Nanobody variants against hypoxanthine phosphoribosyltransferase

The target is hypoxanthine phosphoribosyltransferase from the Terrabacteria group.

Target sequence: MPFAHPAEQRLAELFDSYGIRWEYEPTTFVLATDAEGRPTSAFTPDFYLPDFDLYVELTTLRQPLVTRKHRKLRALAALRPDVRVKMLYRRDVERLAAKYGLGSLVA

Starting nanobody, numbered sequentially along the chain: QLQLVESGGGLVQAGGSMRLSCAASGSVADYIMGWHRQAPGKQRELVAAILLTLEFYDDSVKGRFTISRDNTKNTVYLQMNSLKVEDTAVYYCARRTLVRGPIHTYWGQGTQVTVSS

Here is the predicted structure of the unmutated complex.
């Protein structure tokens, strides 16, 4: 399955290595609609972990993108308090994956 | 050479609370850290794990247990609230690491948690 960013592939590989089942972008949550009922805001978390009923979203530290994503997460929490979403920073995933990808570097 | 030392276990009444600690002789920051438990006659099962900032919980403990870590102290915690008799088990701290080949898991010696009715 193609990933939108290399960090997503790296996180999927880390989940595989720990035996954590995952689904890539299986659910889009509608956050707002117009007067005709058409979606105007939505959020698709990067991963769902079915064994933990947990959605995971990768994000950057760039402030405008983080601010928008935090707004969507707050809207989702208000609409669906039963849905759990955790954010991970791409830098942290890439650092961890580089450490564990050492097999290709140390060969 | 990595050592994981659990502490904080003991006897507690149902409904009570207990905090387990796992002191590591090395870093916990860049590894998946976890708590597993093994009740008599049962297989060891995952209770909670932490990877970066993600916290994972078995359904039987969700909402009652909280995993956390302090990277400056190389310590992982399990806060256990609303304890039930079925939580009785030996609790093990674990560190999983990725290496060339199979995943390696390092285990502590375990700490007994006994929940009385």
């Amino acid at each position: 399955m193609p990933f939108a960013h290399p960090a997503e592939q790296r996180l999927a590989e880390l989940f595989d290595s720990y035996g954590i089942r995952w689904e890539y972008e299986p659910t889009t949550f509608v956050l707002a609609t117009d007067a005709e009922g058409r979606p105007t805001s939505a959020f698709t978390p990067d991963f769902y972990l079915p064994d933990f009923d947990l959605y995971v979203e990768l994000t950057t530290l760039r402030q405008p993108l983080v601010t928008r994503k935090h707004r969507k997460l707050r809207a989702l929490a208000a609409l669906r308090p039963d849905v759990r979403v955790k954010m991970l920073y791409r830098r942290d995933v890439e650092r961890l994956a580089a450490k564990y990808g050492l097999g290709s570097l140390v060969a | 050479q990595l050592q994981l030392v659990e502490s904080g276990g003991g006897l507690v009444q149902a409904g009570g609370s207990m905090r387990l600690s796992c002191a590591a002789s090395g870093s916990v920051a860049d590894y998946i850290m976890g708590w597993h438990r093994q009740a008599p006659g049962k297989q060891r099962e995952l209770v909670a794990a932490i990877l970066l900032t993600l916290e994972f919980y078995d359904d039987s403990v969700k909402g009652r247990f909280t995993i956390s870590r302090d990277n400056t102290k190389n310590t992982v915690y399990l806060q256990m609230n609303s304890l039930k008799v079925e939580d009785t088990a030996v609790y093990y701290c674990a560190r999983r690491t990725l290496v060339r080949g199979p995943i390696h898991t390092y285990w502590g010696q375990g700490t007994q948690v006994t929940v009385s009715s």

All structures and shifts in binding described here come from computation, and none is measured.

1. With isoleucine in place of Leu98 in the binder's CDR3, binding should stay about as strong as in the starting design, which is the first reference. Either isomer rests against target Ser17, Tyr18 and Tyr100, so this patch seems indifferent to where the side chain branches. Binder Asp30 gains a salt bridge to target Lys99 without evident benefit. The reference stays.

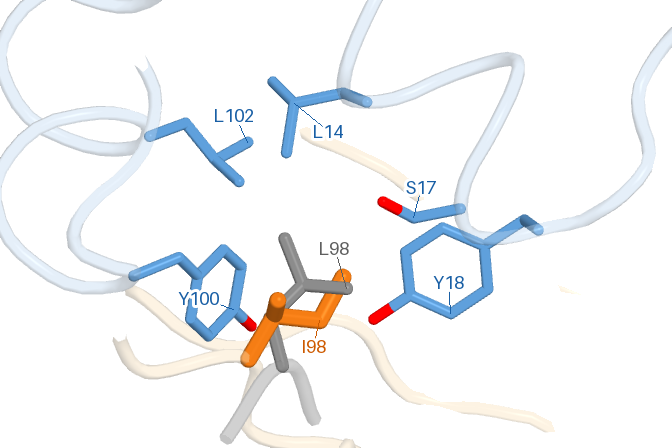
Isoleucine in place of binder Leu98 near target Ser17, Tyr18 and Tyr100, with the old side chain gray, the new one orange and target residues blue. Here and below, any dashes link polar atoms that lie close in one sampled model; only those that persist from model to model count as bonds in the text.

2. The predicted affinity with asparagine in place of Asp30 and isoleucine in place of Leu54 trails that of the reference. In the reference, Asp30 in CDR1 pairs with target Arg95, while Leu54 in CDR2 sits among target Phe15, Val56, Lys86 and Leu88. The variant cannot be placed reliably on the target. Either the lost charge or the altered shape could be responsible, and neither change is kept.

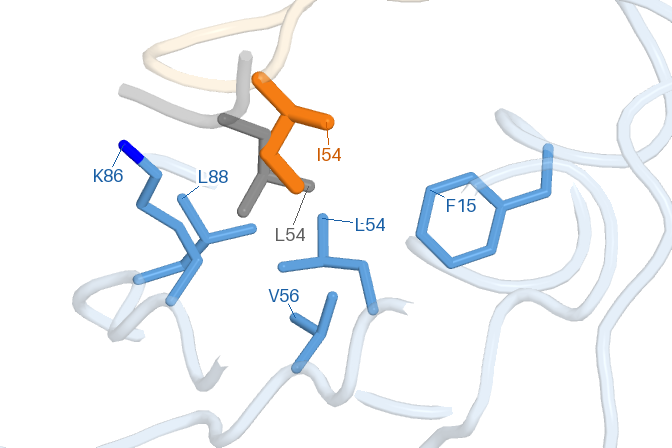
Isoleucine in place of binder Leu54, with target Phe15, Val56, Lys86 and Leu88.

3. According to the prediction, the variant with leucine in place of Ile32 and proline in place of Ile103 binds better than the reference. Residue 32 in CDR1 still leans on target Tyr18, and residue 103 in CDR3 still only grazes target Ser17. Binder Asp30 adds a salt bridge to target Lys99, while binder Leu52 leaves target Asp92. Proline may stiffen the loop, but the contacts offer no clear explanation and neither change is tested alone. Both enter the new reference.

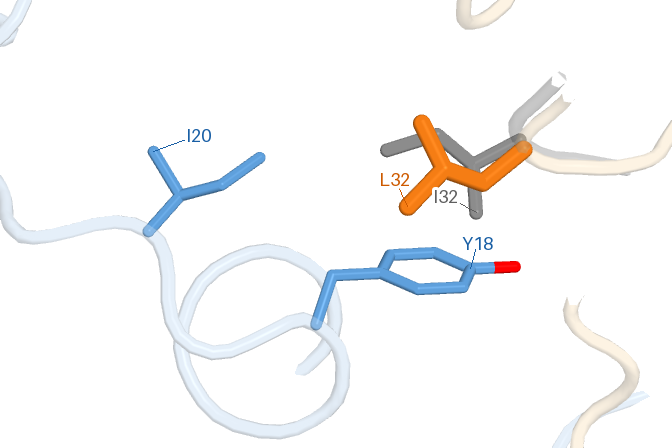
Leucine in place of binder Ile32, with target Tyr18 and Ile20.

4. When the binder carries proline in place of Asp30, aspartate in place of Leu54, tyrosine in place of Phe56 and serine in place of Arg96, binding should weaken greatly. In the reference, Asp30 pairs with target Arg95 and Lys99, Phe56 lies against target Ile20, Leu49 and Phe52, and Arg96 rests on target Tyr18. No dependable pose emerges for the variant. A charge in the largely nonpolar site of binder Leu54 is plausibly costly, though any of the changes may contribute. All are dropped.

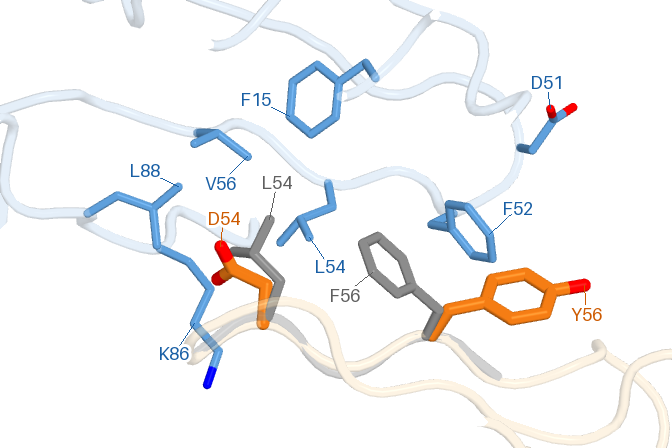
Aspartate in place of binder Leu54 and tyrosine in place of Phe56, laid onto the earlier design's pose near target Phe15, Phe52, Val56 and Leu88.

5. The computed affinity with tyrosine in place of Phe56 alone falls below that of the reference. The only addition is a hydroxyl, on a CDR2 ring that faces target Ile20, Leu49 and Phe52. These hydrocarbon side chains probably cannot repay a polar group for the water it gives up, although the new contacts are too uncertain to confirm this. Phe56 stays.

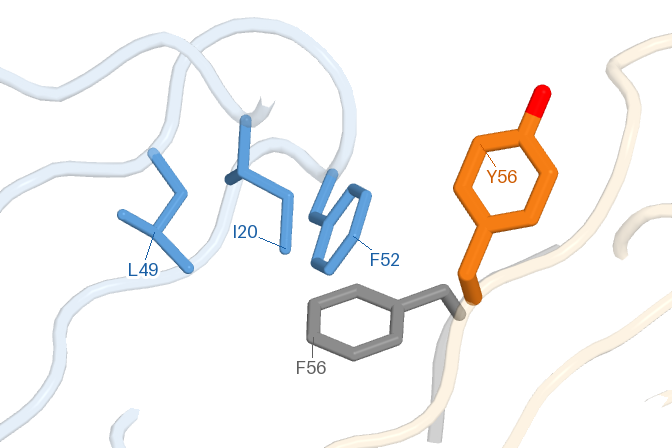
Tyrosine in place of binder Phe56, with target Ile20, Leu49 and Phe52.

6. The variant with phenylalanine in place of Tyr57 is predicted to bind much like the reference. This CDR2 residue only brushes target Phe52, with or without its hydroxyl, so it appears to matter less than its neighbor at 56. The change is not kept.

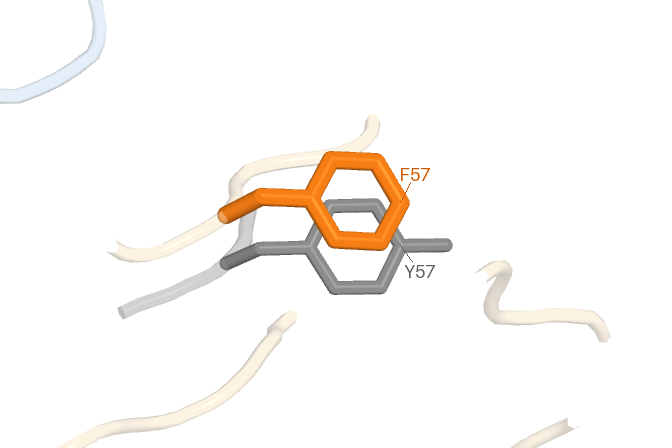
Phenylalanine in place of binder Tyr57, with no target residue near enough to draw.

7. With methionine in place of Tyr106, binding should remain about the same. Neither the aromatic ring nor the flexible thioether holds a lasting contact with the target from this CDR3 position, which fits the neutral result. The reference stands.

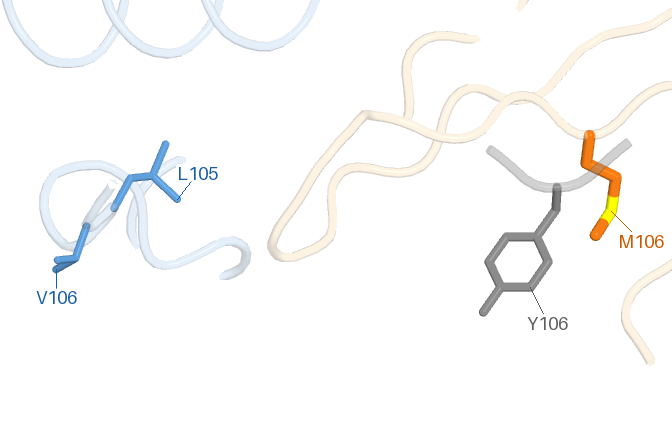
Methionine in place of binder Tyr106, with target Leu105 and Val106.

8. The modelled affinity with methionine in place of Leu98 roughly equals that of the reference. The longer side chain keeps target Ser17, Tyr18 and Tyr100 and also reaches target Leu14 and Leu102. The cost of ordering a more flexible chain may offset the wider contact. Leu98 stays.

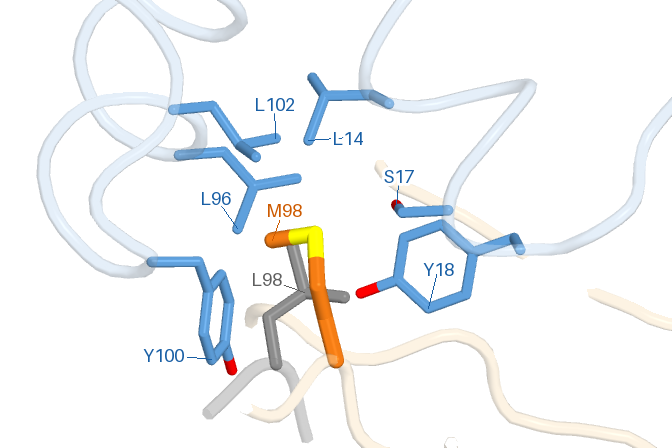
Methionine in place of binder Leu98, with target Leu14, Ser17, Tyr18, Tyr100 and Leu102.

9. According to the prediction, the variant with serine in place of Arg100 binds about as well as the reference. Neither residue engages the target steadily from this part of CDR3, so removing the long, charged side chain breaks no persistent interaction. The reference is unchanged.

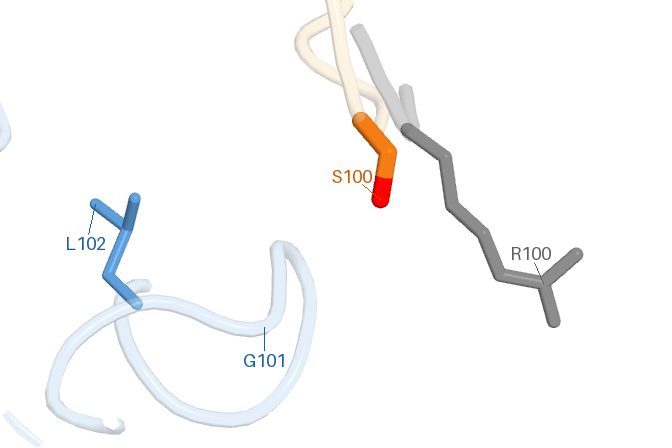
Serine in place of binder Arg100, with target Gly101 and Leu102.

10. With threonine in place of Asp30, the hold on the target is expected to weaken. Aspartate forms salt bridges with Arg95 and Lys99, a turn apart on a target helix, and touches target Leu96. Neutral threonine cannot form such ion pairs. Its pose is uncertain, but this isolated change suggests that the negative charge matters. Asp30 stays.

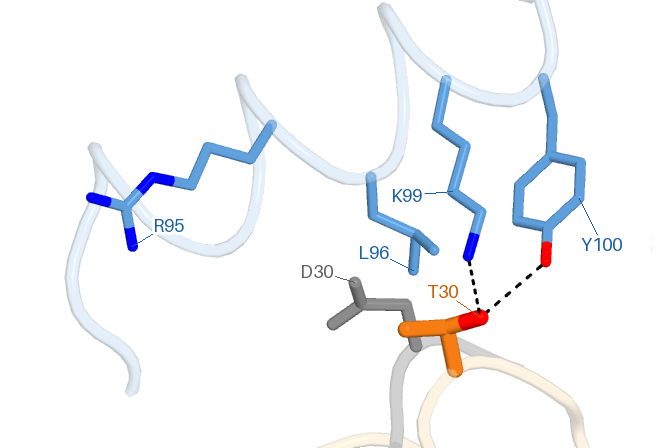
Threonine in place of binder Asp30, with target Arg95, Leu96, Lys99 and Tyr100.

11. The predicted affinity with tyrosine in place of both Leu98 and His104 is about level with that of the reference. Binder Tyr98 keeps target Tyr100 but gives up target Ser17 and Tyr18, and residue 104 has no stable contact before or after. Position 98 again appears tolerant of different bulky side chains. Neither change is carried forward.

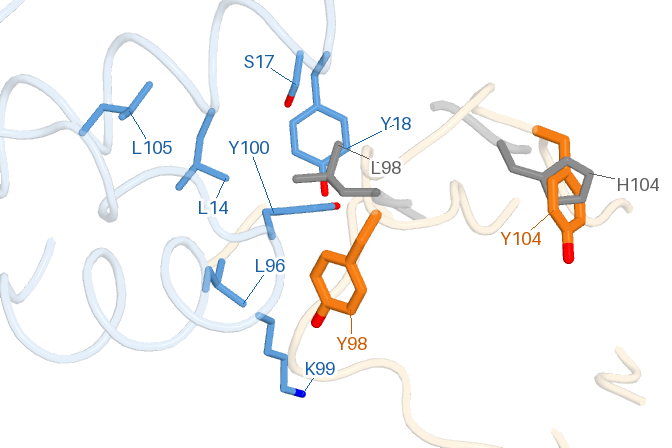
Tyrosines in place of binder Leu98 and His104, with target Ser17, Tyr18, Tyr100 and Leu105.

12. The variant with arginine in place of Pro102 is predicted to bind far better than the reference. Neither residue makes a steady contact with the target, so the effect seems indirect. The backbone of binder Arg96 gains a hydrogen bond to target Tyr18, and binder Leu52 regains target Asp92. Removing proline's backbone constraint may let CDR3 settle more favorably, though a role for the added charge cannot be excluded. This variant becomes the reference.

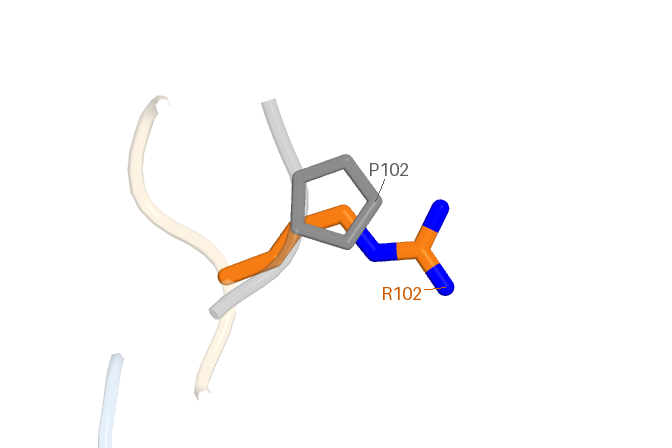
Arginine in place of binder Pro102, with no target residue close enough to show.

13. With isoleucine in place of Leu54, now on its own, binding should weaken sharply. Isoleucine keeps target Phe15, Val56 and Leu88 but loses target Lys86. Farther off, target Tyr18 loses its hydrogen bond to the backbone of binder Arg96 and its contact with binder Leu98. Since the isomers are equal in size and similarly hydrophobic, shape is the likely cause: a branch next to the backbone may alter how the whole binder sits. The change is rejected.

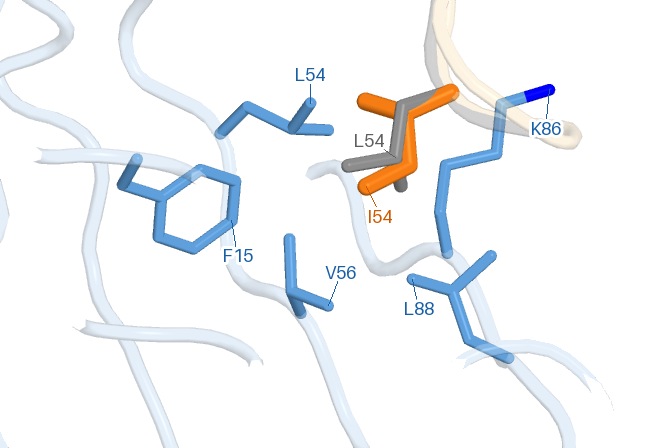
Isoleucine in place of binder Leu54, among target Phe15, Leu54, Val56, Lys86 and Leu88.

14. The computed affinity with serine in place of Asp30 and methionine in place of Phe56 trails that of the reference. Ser30 still touches target Lys99 and keeps a backbone hydrogen bond to target Tyr100, but the salt bridges are gone. Met56 retains target Phe52 and trades target Leu49 and Leu54 for Ile20, while binder Leu98 slips off target Tyr18. A cost from the lost charge would agree with variant 10, but methionine's share is unknown. The reference stays.

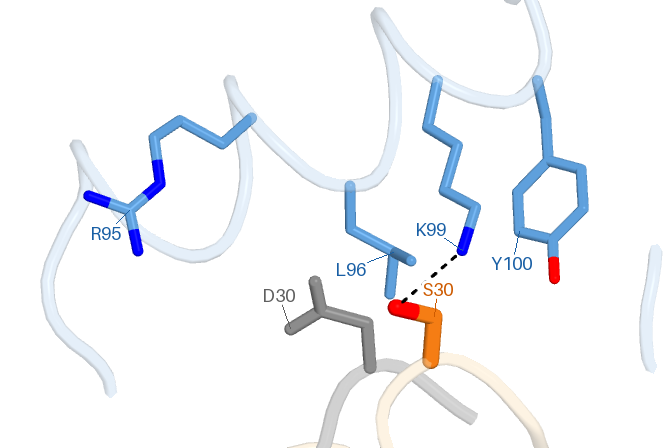
Serine in place of binder Asp30, with target Arg95, Leu96, Lys99 and Tyr100.

15. According to the prediction, the variant with valine in place of Tyr31 and tyrosine in place of Phe56 binds far worse than the reference. Valine cannot make Tyr31's hydrogen bond to target Lys99 and only skims target Tyr18 and Tyr100. Tyr56 keeps target Phe52 but moves from target Leu49 and Leu54 to the polar Asp51, as might be expected if its hydroxyl avoids the nonpolar patch. Hydrogen bonds from binder Thr53 to the target Met87 backbone and from the binder Arg96 backbone to target Tyr18 also disappear. Both changes may contribute, and neither is kept.

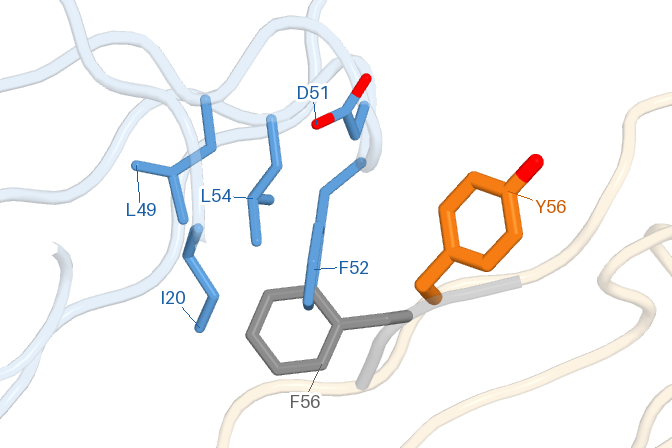
Tyrosine in place of binder Phe56, with target Leu49, Asp51, Phe52 and Leu54.

16. When the binder carries methionine in place of Leu54, leucine in place of Phe56, isoleucine in place of Tyr57 and glutamine in place of Pro103, binding should strengthen. Met54 holds target Phe15, Val56 and Leu88 without Lys86, which suggests that losing Lys86 does not alone explain variant 13. Leu56 keeps only target Phe52, and residue 57 still just brushes that ring. Where proline made glancing contact, Gln103 hydrogen-bonds to the backbone of target Ser17 and Tyr18 and lies against Tyr18. An amide suits the exposed backbone at the end of a helix. Binder Lys62 gains a salt bridge to target Asp53, and binder Arg96 exchanges packing against target Tyr18 for a hydrogen bond to its backbone, while binder Tyr31 loses its bond to target Lys99. No single change can take the credit, and all four pass into the new reference.

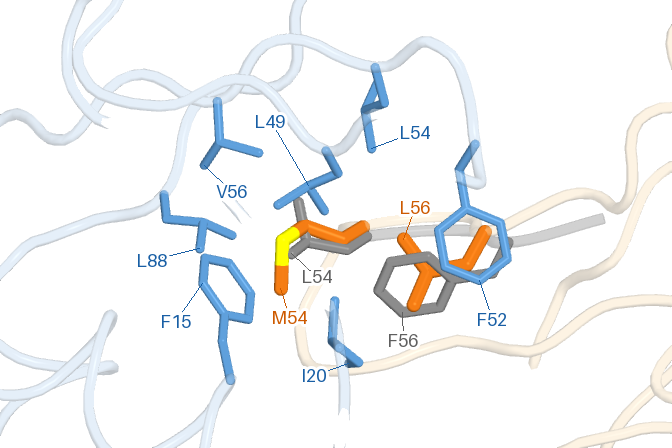
Methionine in place of binder Leu54 and leucine in place of Phe56, with target Phe15, Phe52, Val56 and Leu88.

17. The predicted affinity with tryptophan in place of Asp30, isoleucine in place of Met54, methionine in place of Ile57 and leucine in place of Arg96 falls far below that of the reference. Trp30 lies against target Asp92, Arg95 and Lys99 but forms no salt bridges. Ile54 touches target Lys86 and Leu88 and loses Phe15 and Val56, while Met57 remains marginal. Binder Leu96 rests on target Tyr18 without arginine's hydrogen bonds to it, and its backbone bonds to target Tyr100 instead. Binder Lys62 loses its salt bridge, and Gln103 its bond to the target Tyr18 backbone. The result agrees with earlier losses at positions 30 and 54, though the effects cannot be separated. The changes are dropped.

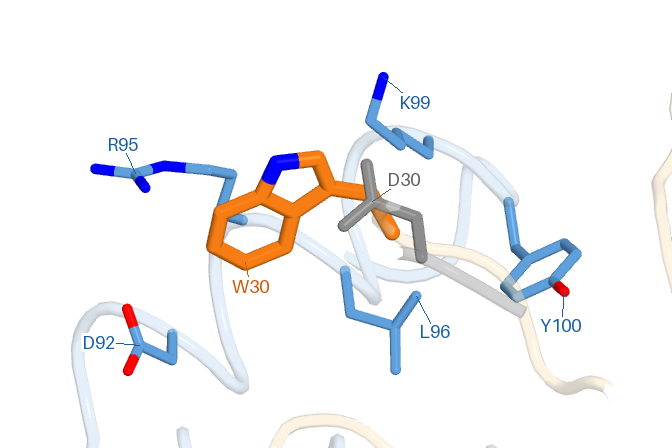
Tryptophan in place of binder Asp30, with target Asp92, Arg95 and Lys99.

The best design overall is variant 16, which carries Leu32, Met54, Leu56, Ile57, Arg102 and Gln103. It is predicted to bind far better than the start, and its interface is modelled with confidence.

Final sequence: QLQLVESGGGLVQAGGSMRLSCAASGSVADYLMGWHRQAPGKQRELVAAILLTMELIDDSVKGRFTISRDNTKNTVYLQMNSLKVEDTAVYYCARRTLVRGRQHTYWGQGTQVTVSS

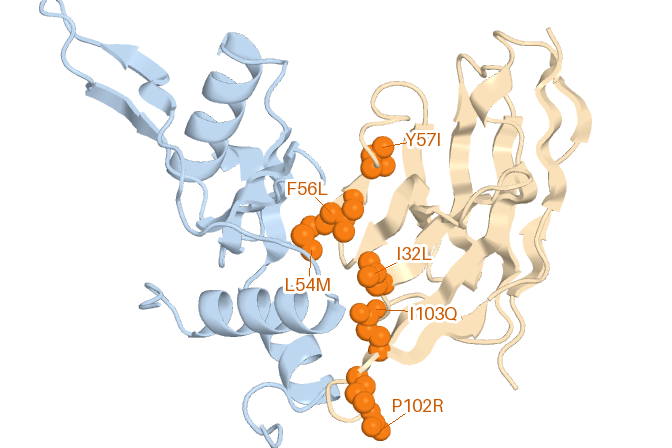
The whole final complex, with the target pale blue, the binder pale orange and the side chains that differ from the start as orange spheres.

Against this target, the predictions favor a largely nonpolar CDR2 flanked by charge pairs and backbone hydrogen bonds. Binder position 54 suits leucine or methionine, both unbranched next to the backbone, against target Phe15, Val56 and Leu88. Position 56 suits phenylalanine or leucine against target Phe52, although Met54 and Leu56 are supported only as part of a combined change. Position 30 favors aspartate, facing target Arg95 and Lys99. The final model also has binder Leu52 against target Leu88, Asp92 and Leu96, binder Thr53 bonded to the target Met87 backbone, and binder Glu55 and Lys62 paired with target Lys86 and Asp53 respectively, though no variant alters these binder positions.

Around target Tyr18, the favored design combines packing from binder Leu32, Leu51 and Leu98 with hydrogen bonds from binder Arg96 and Gln103. Arginine is strongly preferred to proline at binder position 102, despite having no steady contact, while positions 57, 98, 100, 104 and 106 show little preference in the variants confined to them. The predictions argue against isoleucine at 54, tyrosine at 56 and loss of the negative charge at 30, and, less directly, against putting a charge at 54.